Mutating a nanobody against a bacterial cupin

The target is a bacterial protein annotated as containing an (S)-ureidoglycine aminohydrolase cupin domain.

Target sequence: MTHFPGASERSFPSMEVEGCNAWLGDVAASDDPDKTIVSGFFRMEKSDKPLVYDYTYHEMKCIFAGGFTITDETGQSVEARPGDVFYFPAGSQITFETDDFGVGFFCGQRREGEG

Starting nanobody: QVQLQESGGGLVQAGGSLRLSCAASERTSSVSKMGWFRQAPGREREFLAQILLRRGSTYYAESVKDRTTISRDNAKNTVYLEMNNLNADDTGIYFCAAAGNQYRRSVEYYDYWGQGTQVTVSS

The two are predicted to dock like this:
């Protein structure tokens, strides 16, 4: 096993999204090239635009801190709070917004750097 | 694996336009966007533009934003770069690239690269 102490406290790189204050960083990747999973943290702060994300892979996300309004491509919308878990299927389009800030822990079926 | 093939390079007069194409061998779930970079002699690779393949959303480097257009044809797995009002500083090798991430523009965030096509701007 590998321990990543204090990983939630790291500074993660900007997602470079115009109008969004959003950061995403991978912490760990499995070494299985066939069924790779990647975990890390996503942070968003109050922004001028919502963050739109097209999932080409499956991802689970647990809300770690703060909150989000999370909306899918069908118009289903949830006010997410810490402890909530989401499944984002491959092919889904998800919109993230926050009034203040939000932090999610994710596990995605992808390669490192593809987020 | 995705293979990228650039075309449309060559000699162009100053004030003219370039029109480049990049064909991808296939569309895969590991590719969310395609983009264009260039490398002038003695310089590092410079981001020019990118386009999200699903939504068609575009992002341009500020230095070329006013004279550059990136577009896509998903049926042909092809992206295009048009740049107008060329000058000598636009001379270099133009690279097509593809990535799984949707927004990041730095070279290290692009996973697949074409071999490049030379564009030379003469006065």
């Amino acid at each position: 096993m590998t321990h990543f102490p204090g990983a939630s406290e790291r500074s993660f790189p900007s997602m470079e999204v115009e109008g969004c204050n959003a950061w995403l960083g991978d912490v760990a990747a499995s070494d299985d090239p066939d069924k790779t999973i990647v975990s890390g943290f996503f942070r968003m702060e109050k922004s001028d635009k919502p963050l739109v994300y097209d999932y080409t892979y499956h991802e689970m996300k647990c809300i770690f801190a703060g909150g989000f309004t999370i909306t899918d491509e069908t118009g289903q919308s949830v006010e997410a709070r810490p402890g909530d878990v989401f499944y984002f299927p491959a092919g889904s389009q998800i919109t993230f917004e926050t009034d203040d800030f939000g932090v999610g822990f994710f596990c995605g079926q992808r390669r490192e750097g593809e987020g | 694996q995705v293979q990228l093939q650039e075309s449309g390079g060559g000699l162009v007069q100053a004030g003219g336009s370039l029109r480049l194409s990049c064909a991808a061998s296939e569309r895969t779930s590991s590719v969310s966007k395609m983009g264009w970079f260039r490398q002038a002699p003695g310089r590092e690779r410079e981001f020019l533009a990118q386009i999200l393949l699903r939504r068609g959303s575009t992002y341009y480097a500020e230095s070329v934003k006013d004279r550059t257009t990136i577009s896509r044809d998903n049926a042909k797995n092809t992206v295009y770069l048009e740049m107008n009002n060329l000058n000598a500083d636009d001379t270099g090798i133009y690279f097509c690239a593809a990535a799984g991430n949707q927004y990041r523009r730095s070279v290290e965030y692009y996973d697949y690269w074409g071999q490049g096509t030379q564009v030379t701007v003469s006065s």

The site combines strand residues (L24 and L51 through D54) with loops (P13 through E18, T56, and G113 through G115). It offers acidic side chains, a hydrophobic patch and accessible backbone. The nanobody approaches mainly with its CDR2 and CDR3 loops. Numbering runs sequentially along each chain and follows no antibody scheme.

None of these binders has been made or tested, so every structure and binding effect here is a prediction. Each mutant is compared with its parent, the best design up to that point.

We begin with S to A at position 32, Y to L at 59 and Y to L at 103. Predicted binding is far weaker than the parent's. In CDR3, Y103 rests on the target's V17 and hydrogen bonds to the backbone of V52, while the other two residues only graze the target. Leucine has neither ring nor hydroxyl, which may matter, but the mutant has no reliable pose to inspect.

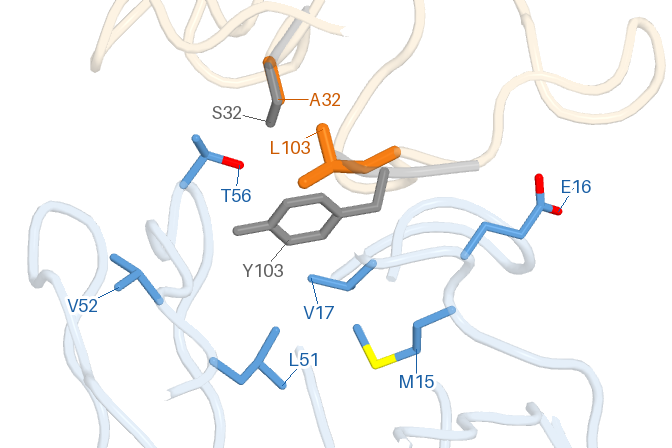
Y to L at 103 and S to A at 32, overlaid on the parent's pose near target V17, V52 and T56, with old side chains gray, new ones orange and target residues blue. These views use one predicted model apiece and draw its polar contacts as dashes; the text counts only contacts that most of the models share.

For R to I at position 54 with R to S at 105, the computed effect is strongly unfavorable. The binder's R54 forms a salt bridge with the target's D54, and R105 forms one with the target's E16. Both also hydrogen bond to target backbone. Neither replacement is charged, a plausible reason the model finds no convincing complex.

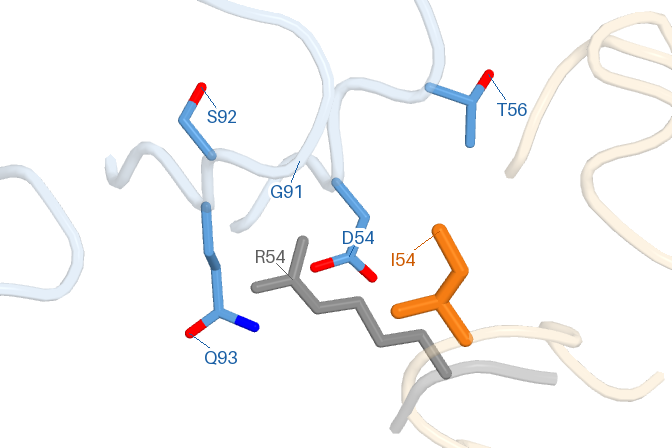
R to I at 54, beside target D54, G91 and S92.

If we change R to W at position 55 and Y to R at 109, the parent is expected to be much the better binder. R55 in CDR2 lies against the target's V52 and makes another salt bridge to D54, whereas Y109 only brushes P13. Lost charge or added bulk at 55 could be responsible, as could the new arginine; the uncertain pose cannot tell us.

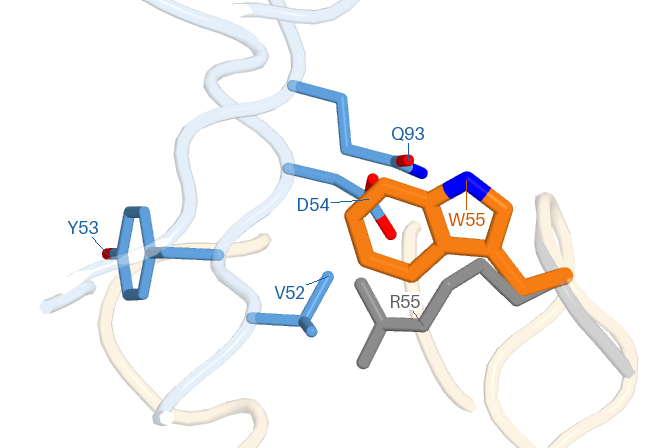
R to W at 55, overlaid on the parent's pose near target V52 and D54.

With S to T at position 32 and R to H at 104, modelled binding is far weaker. R104 in CDR3 hydrogen bonds to the backbone of the target's P13, S14 and L24 while lying along M15 and E16. Arginine's long side chain ends in several donors, well suited to backbone carbonyls. Histidine probably cannot reach them all, and no clear pose emerges.

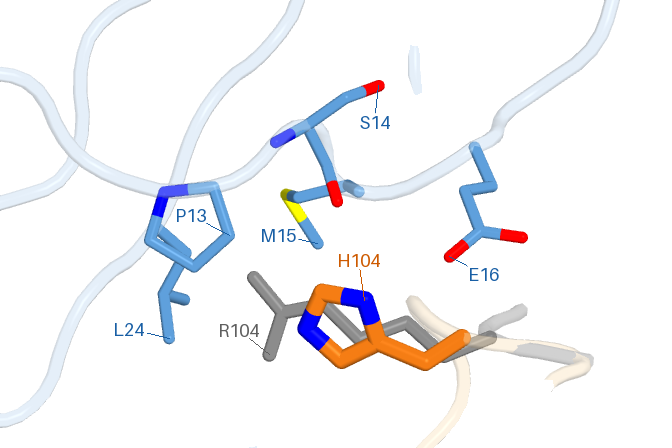
R to H at 104, overlaid on the parent's pose near target P13, S14 and L24.

Combining Y to D at position 59, R to L at 105 and S to K at 106 has an unfavorable predicted effect. Leucine cannot keep R105's salt bridge to the target's E16, and the neighboring lysine does not appear to compensate. The new aspartate might also repel the target's E18. The mutant's placement is too uncertain to check either idea.

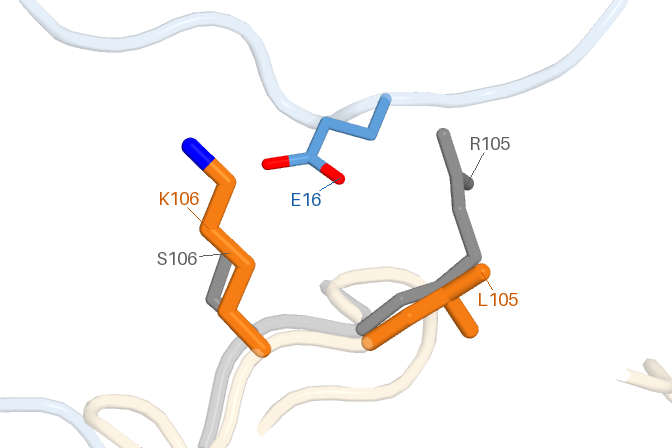
R to L at 105 and S to K at 106, beside target E16.

Changing R to N at position 104 and Y to S at 109 is expected to leave the parent far ahead. Asparagine can donate hydrogen bonds, but it is short and neutral, so it seems unlikely to link the target's P13, S14 and L24 as arginine does. The model cannot place this mutant with confidence.

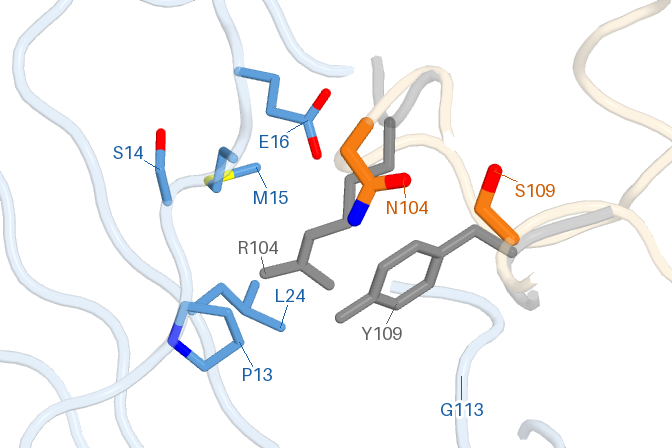
R to N at 104 and Y to S at 109, overlaid on the parent's pose near target P13, S14 and L24.

The mutant with R to K at position 104 and Y to H at 109 is predicted to bind far more weakly, with no dependable pose. Lysine keeps the charge but trades a broad, flat guanidinium group for a single amine. This suggests the target's backbone needs arginine's arrangement of donors, although the mutation at 109 could contribute.

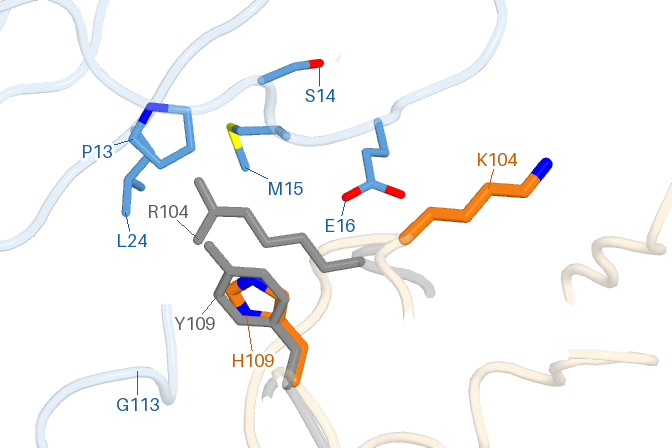
R to K at 104 and Y to H at 109, overlaid on the parent's pose near target P13, S14 and L24.

For S to T at position 29, Q to N at 102 and Y to M at 112, the computed effect is very unfavorable. Q102 lies against the target's Y53 and D54 and hydrogen bonds to D54's backbone, which the shorter asparagine may not reach. Methionine also cannot replace Y112's hydrogen bond to the target's R111, and S29's backbone bond to T56 may be disturbed. No trustworthy pose separates these possibilities.

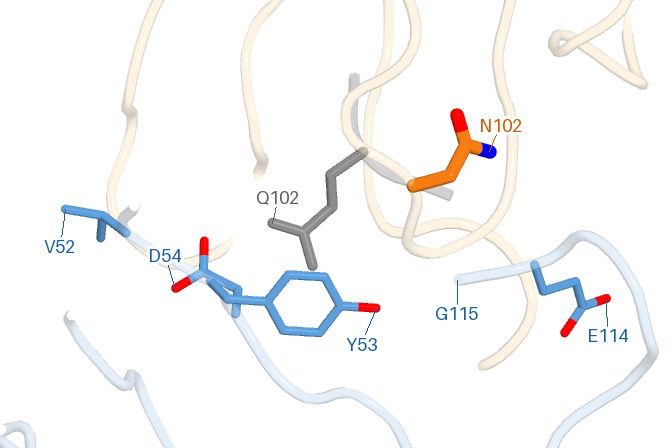
Q to N at 102, beside target Y53 and D54.

If we change S to K at position 30 and Y to F at 103, the mutant is expected to outperform the parent. Without the hydroxyl, residue 103 gives up its hydrogen bond to the target's V52, but its ring now nestles among M15, V17, L51 and Y53. That hydrophobic fit is the likelier source of the gain, since K30 in CDR1 lands near the target's like-charged R111. Both mutations carry forward.

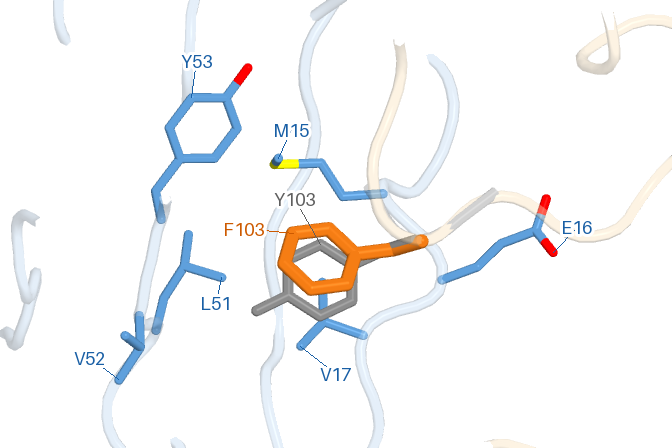
Y to F at 103, among target M15, V17, L51 and Y53.

With G to Y at position 100 and S to G at 106, modelled binding is stronger than the new parent's. Tyrosine gives CDR3 a broad surface against the target's E114, which glycine hardly reached, while residue 106 gives up a marginal contact with E16. Elsewhere, K30 no longer sits near the target's R111, S29 loses its bond to T56, and N101 stops leaning on E114. Added packing and reduced repulsion may both help. This mutant becomes the parent.

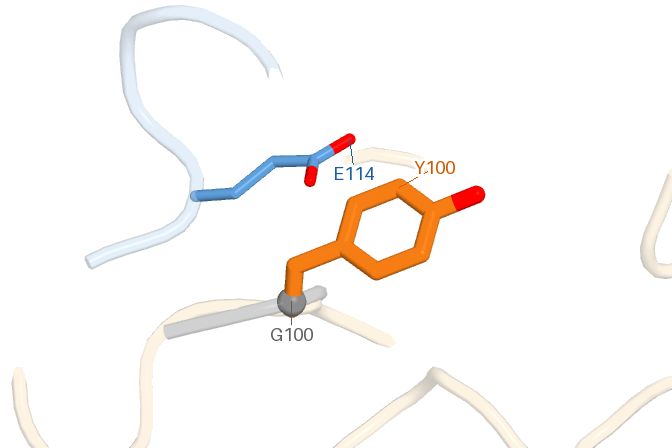
G to Y at 100, beside target E114.

Combining L to R at position 52, R to D at 55 and Y to F at 59 has a favorable predicted effect. Within CDR2, the salt bridge to the target's D54 passes from residue 55 to R52, where leucine had no lasting contact. D55 makes none either, and F59 settles against the target's E18. Meanwhile N101 trades its backbone bond with the target's E114 for bonds to the backbone of G113 and G115, and R54 loses its bond to G91. Position 55 thus seems able to spare its arginine when 52 supplies one. All three mutations are kept.

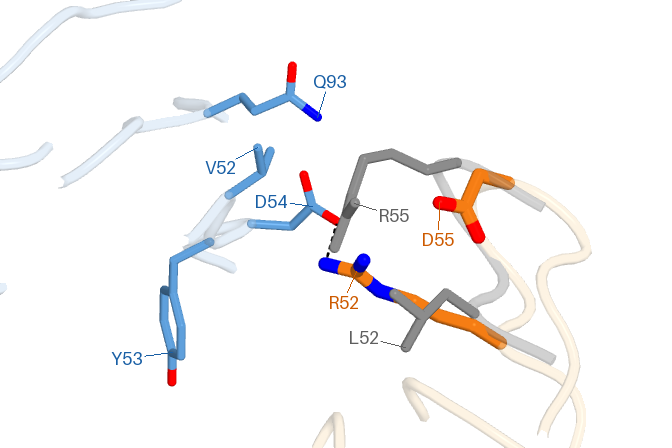
R to D at 55 and L to R at 52, near target V52 and D54.

Changing R to V at position 52, R to H at 104 and Y to N at 109 is expected to leave the parent much the better binder. Valine cannot form the new salt bridge to the target's D54, and histidine again replaces the arginine that grips the backbone around P13. Either loss might explain why the pose becomes uncertain.

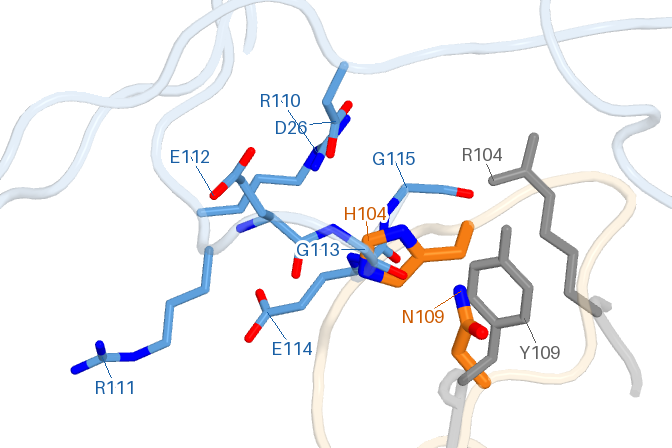
R to H at 104 and Y to N at 109, overlaid on the parent's pose, with target D26 and R110 through G115 drawn.

The mutant with R to N at position 105 and Y to L at 109 has far weaker predicted binding and no convincing pose. R105 holds the target's E16 through packing, backbone hydrogen bonds and a salt bridge. Asparagine, like serine and leucine before it, lacks the charge and length that this contact appears to need.

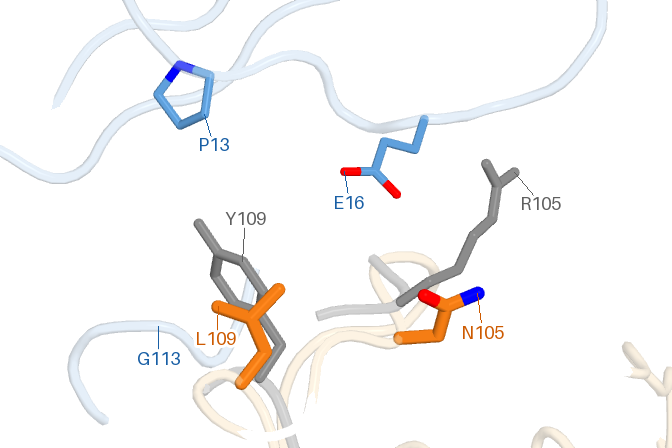
R to N at 105 and Y to L at 109, near target P13, E16 and G113.

For Y to E at position 100 with F to I at 103, the computed effect is strongly unfavorable. Glutamate puts a negative charge where tyrosine rested on the target's acidic E114. Isoleucine is hydrophobic, but may fill the patch around M15 and V17 less well than a flat ring. Without a reliable pose, both remain inferences.

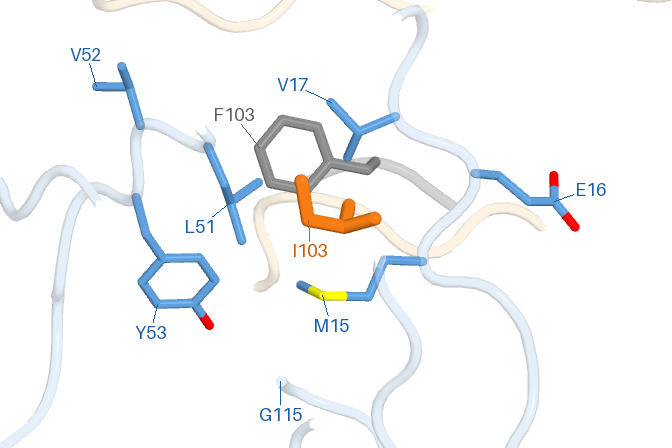
F to I at 103, near target M15, V17, L51 and Y53.

If we change R to I at position 52, N to S at 101 and F to Y at 103, the parent is expected to win by a wide margin. I52 loses the salt bridge to the target's D54. S101 touches E114 but drops the bonds to G113 and G115. Y103 regains its bond to V52, yet keeps only V17 of its hydrophobic partners. The cost could be shared among all three.

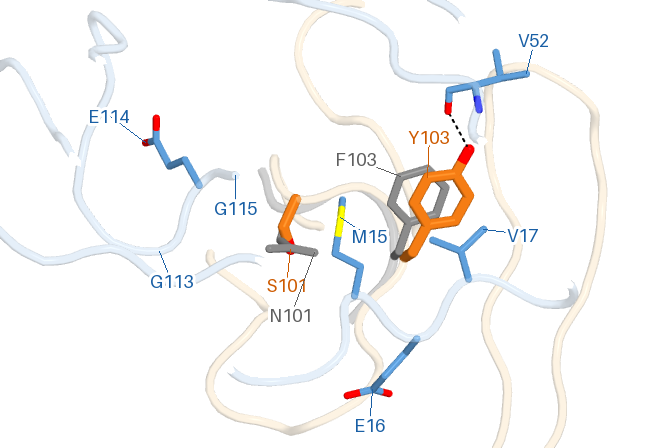
F to Y at 103 and N to S at 101, near target V17, V52 and G113 through G115.

With Y to S at position 100 and R to Y at 104, modelled binding is far weaker and the pose is unresolved. Serine offers little surface to the target's E114, though earlier parents managed with glycine there. Suspicion therefore falls more on 104, where a rigid ring with one hydroxyl is unlikely to reproduce arginine's backbone bonds.

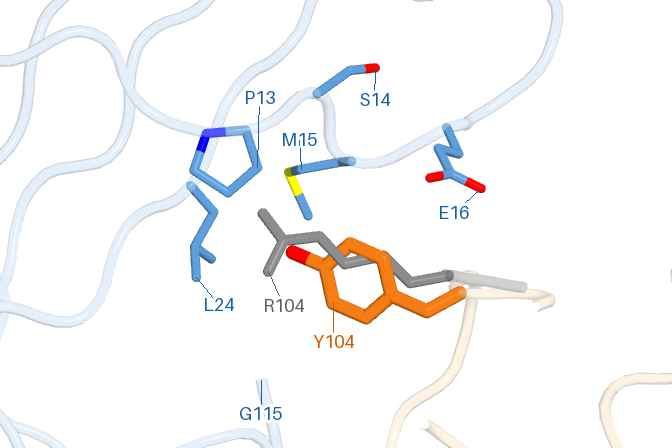
R to Y at 104, near target P13, S14 and L24.

Combining R to Y at position 54, R to Y at 104 and R to L at 105 has a very unfavorable predicted effect. These mutations remove the side chains behind salt bridges to the target's D54 and E16, along with the hydrogen bonds around P13. Hydrophobic bulk seems a poor substitute on such a polar surface, and the model settles on no pose.

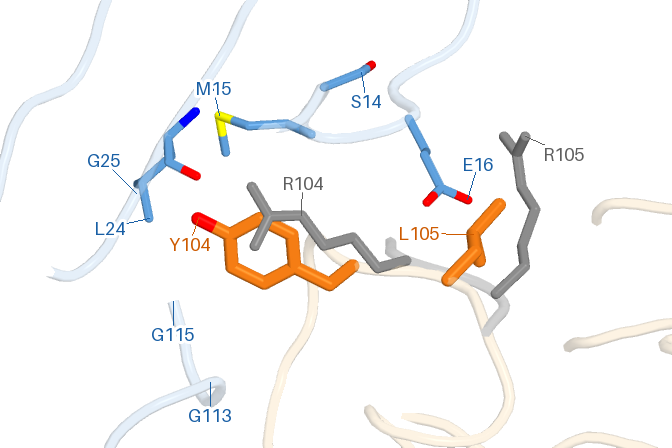
R to Y at 104 and R to L at 105, overlaid on the parent's pose near target S14, E16 and L24.

The best design overall carries K30, R52, D55, F59, Y100, F103 and G106 in place of the starting residues. It is predicted to bind far better than the starting nanobody, with a confidently modelled interface.

Final nanobody: QVQLQESGGGLVQAGGSLRLSCAASERTSKVSKMGWFRQAPGREREFLAQIRLRDGSTFYAESVKDRTTISRDNAKNTVYLEMNNLNADDTGIYFCAAAYNQFRRGVEYYDYWGQGTQVTVSS

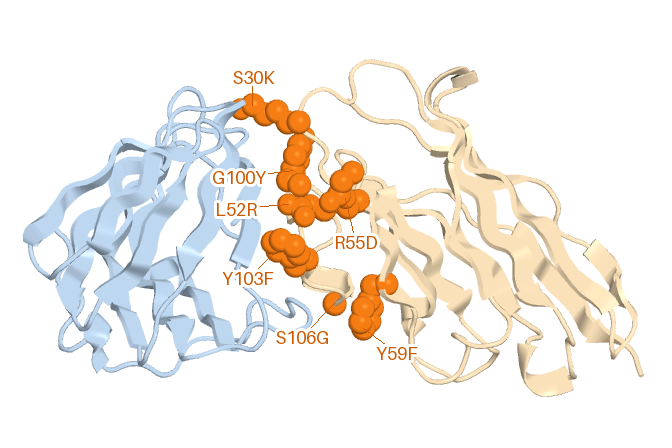
The final complex, with the target pale blue, the binder pale orange and the side chains that differ from the start as orange spheres.

So what does this target want? Every mutant changes several residues, so no position's contribution is isolated, but the predictions favor a CDR3 that combines backbone hydrogen bonds with a hydrophobic anchor. Arginine at 104 reaches the backbone of the target's P13, S14 and L24, and arginine at 105 pairs with E16. Phenylalanine at 103 fits among M15, V17, L51 and Y53. The amides of N101 and Q102 bond to target backbone, and tyrosine at 100 covers E114. In CDR2, the predictions favor arginines at 52 and 54 facing the target's D54, with phenylalanine at 59 against E18.

They argue against replacing R104, even with lysine, and against removing positive charge opposite the target's E16 or D54 without supplying it from another position. Aliphatic residues at 103, a shorter side chain at 102 and acids facing E18 or E114 also appear only in mutants predicted to bind worse. The same is true of every replacement for Y109, though its contacts are too slight to explain that and the accompanying mutations may be the cause.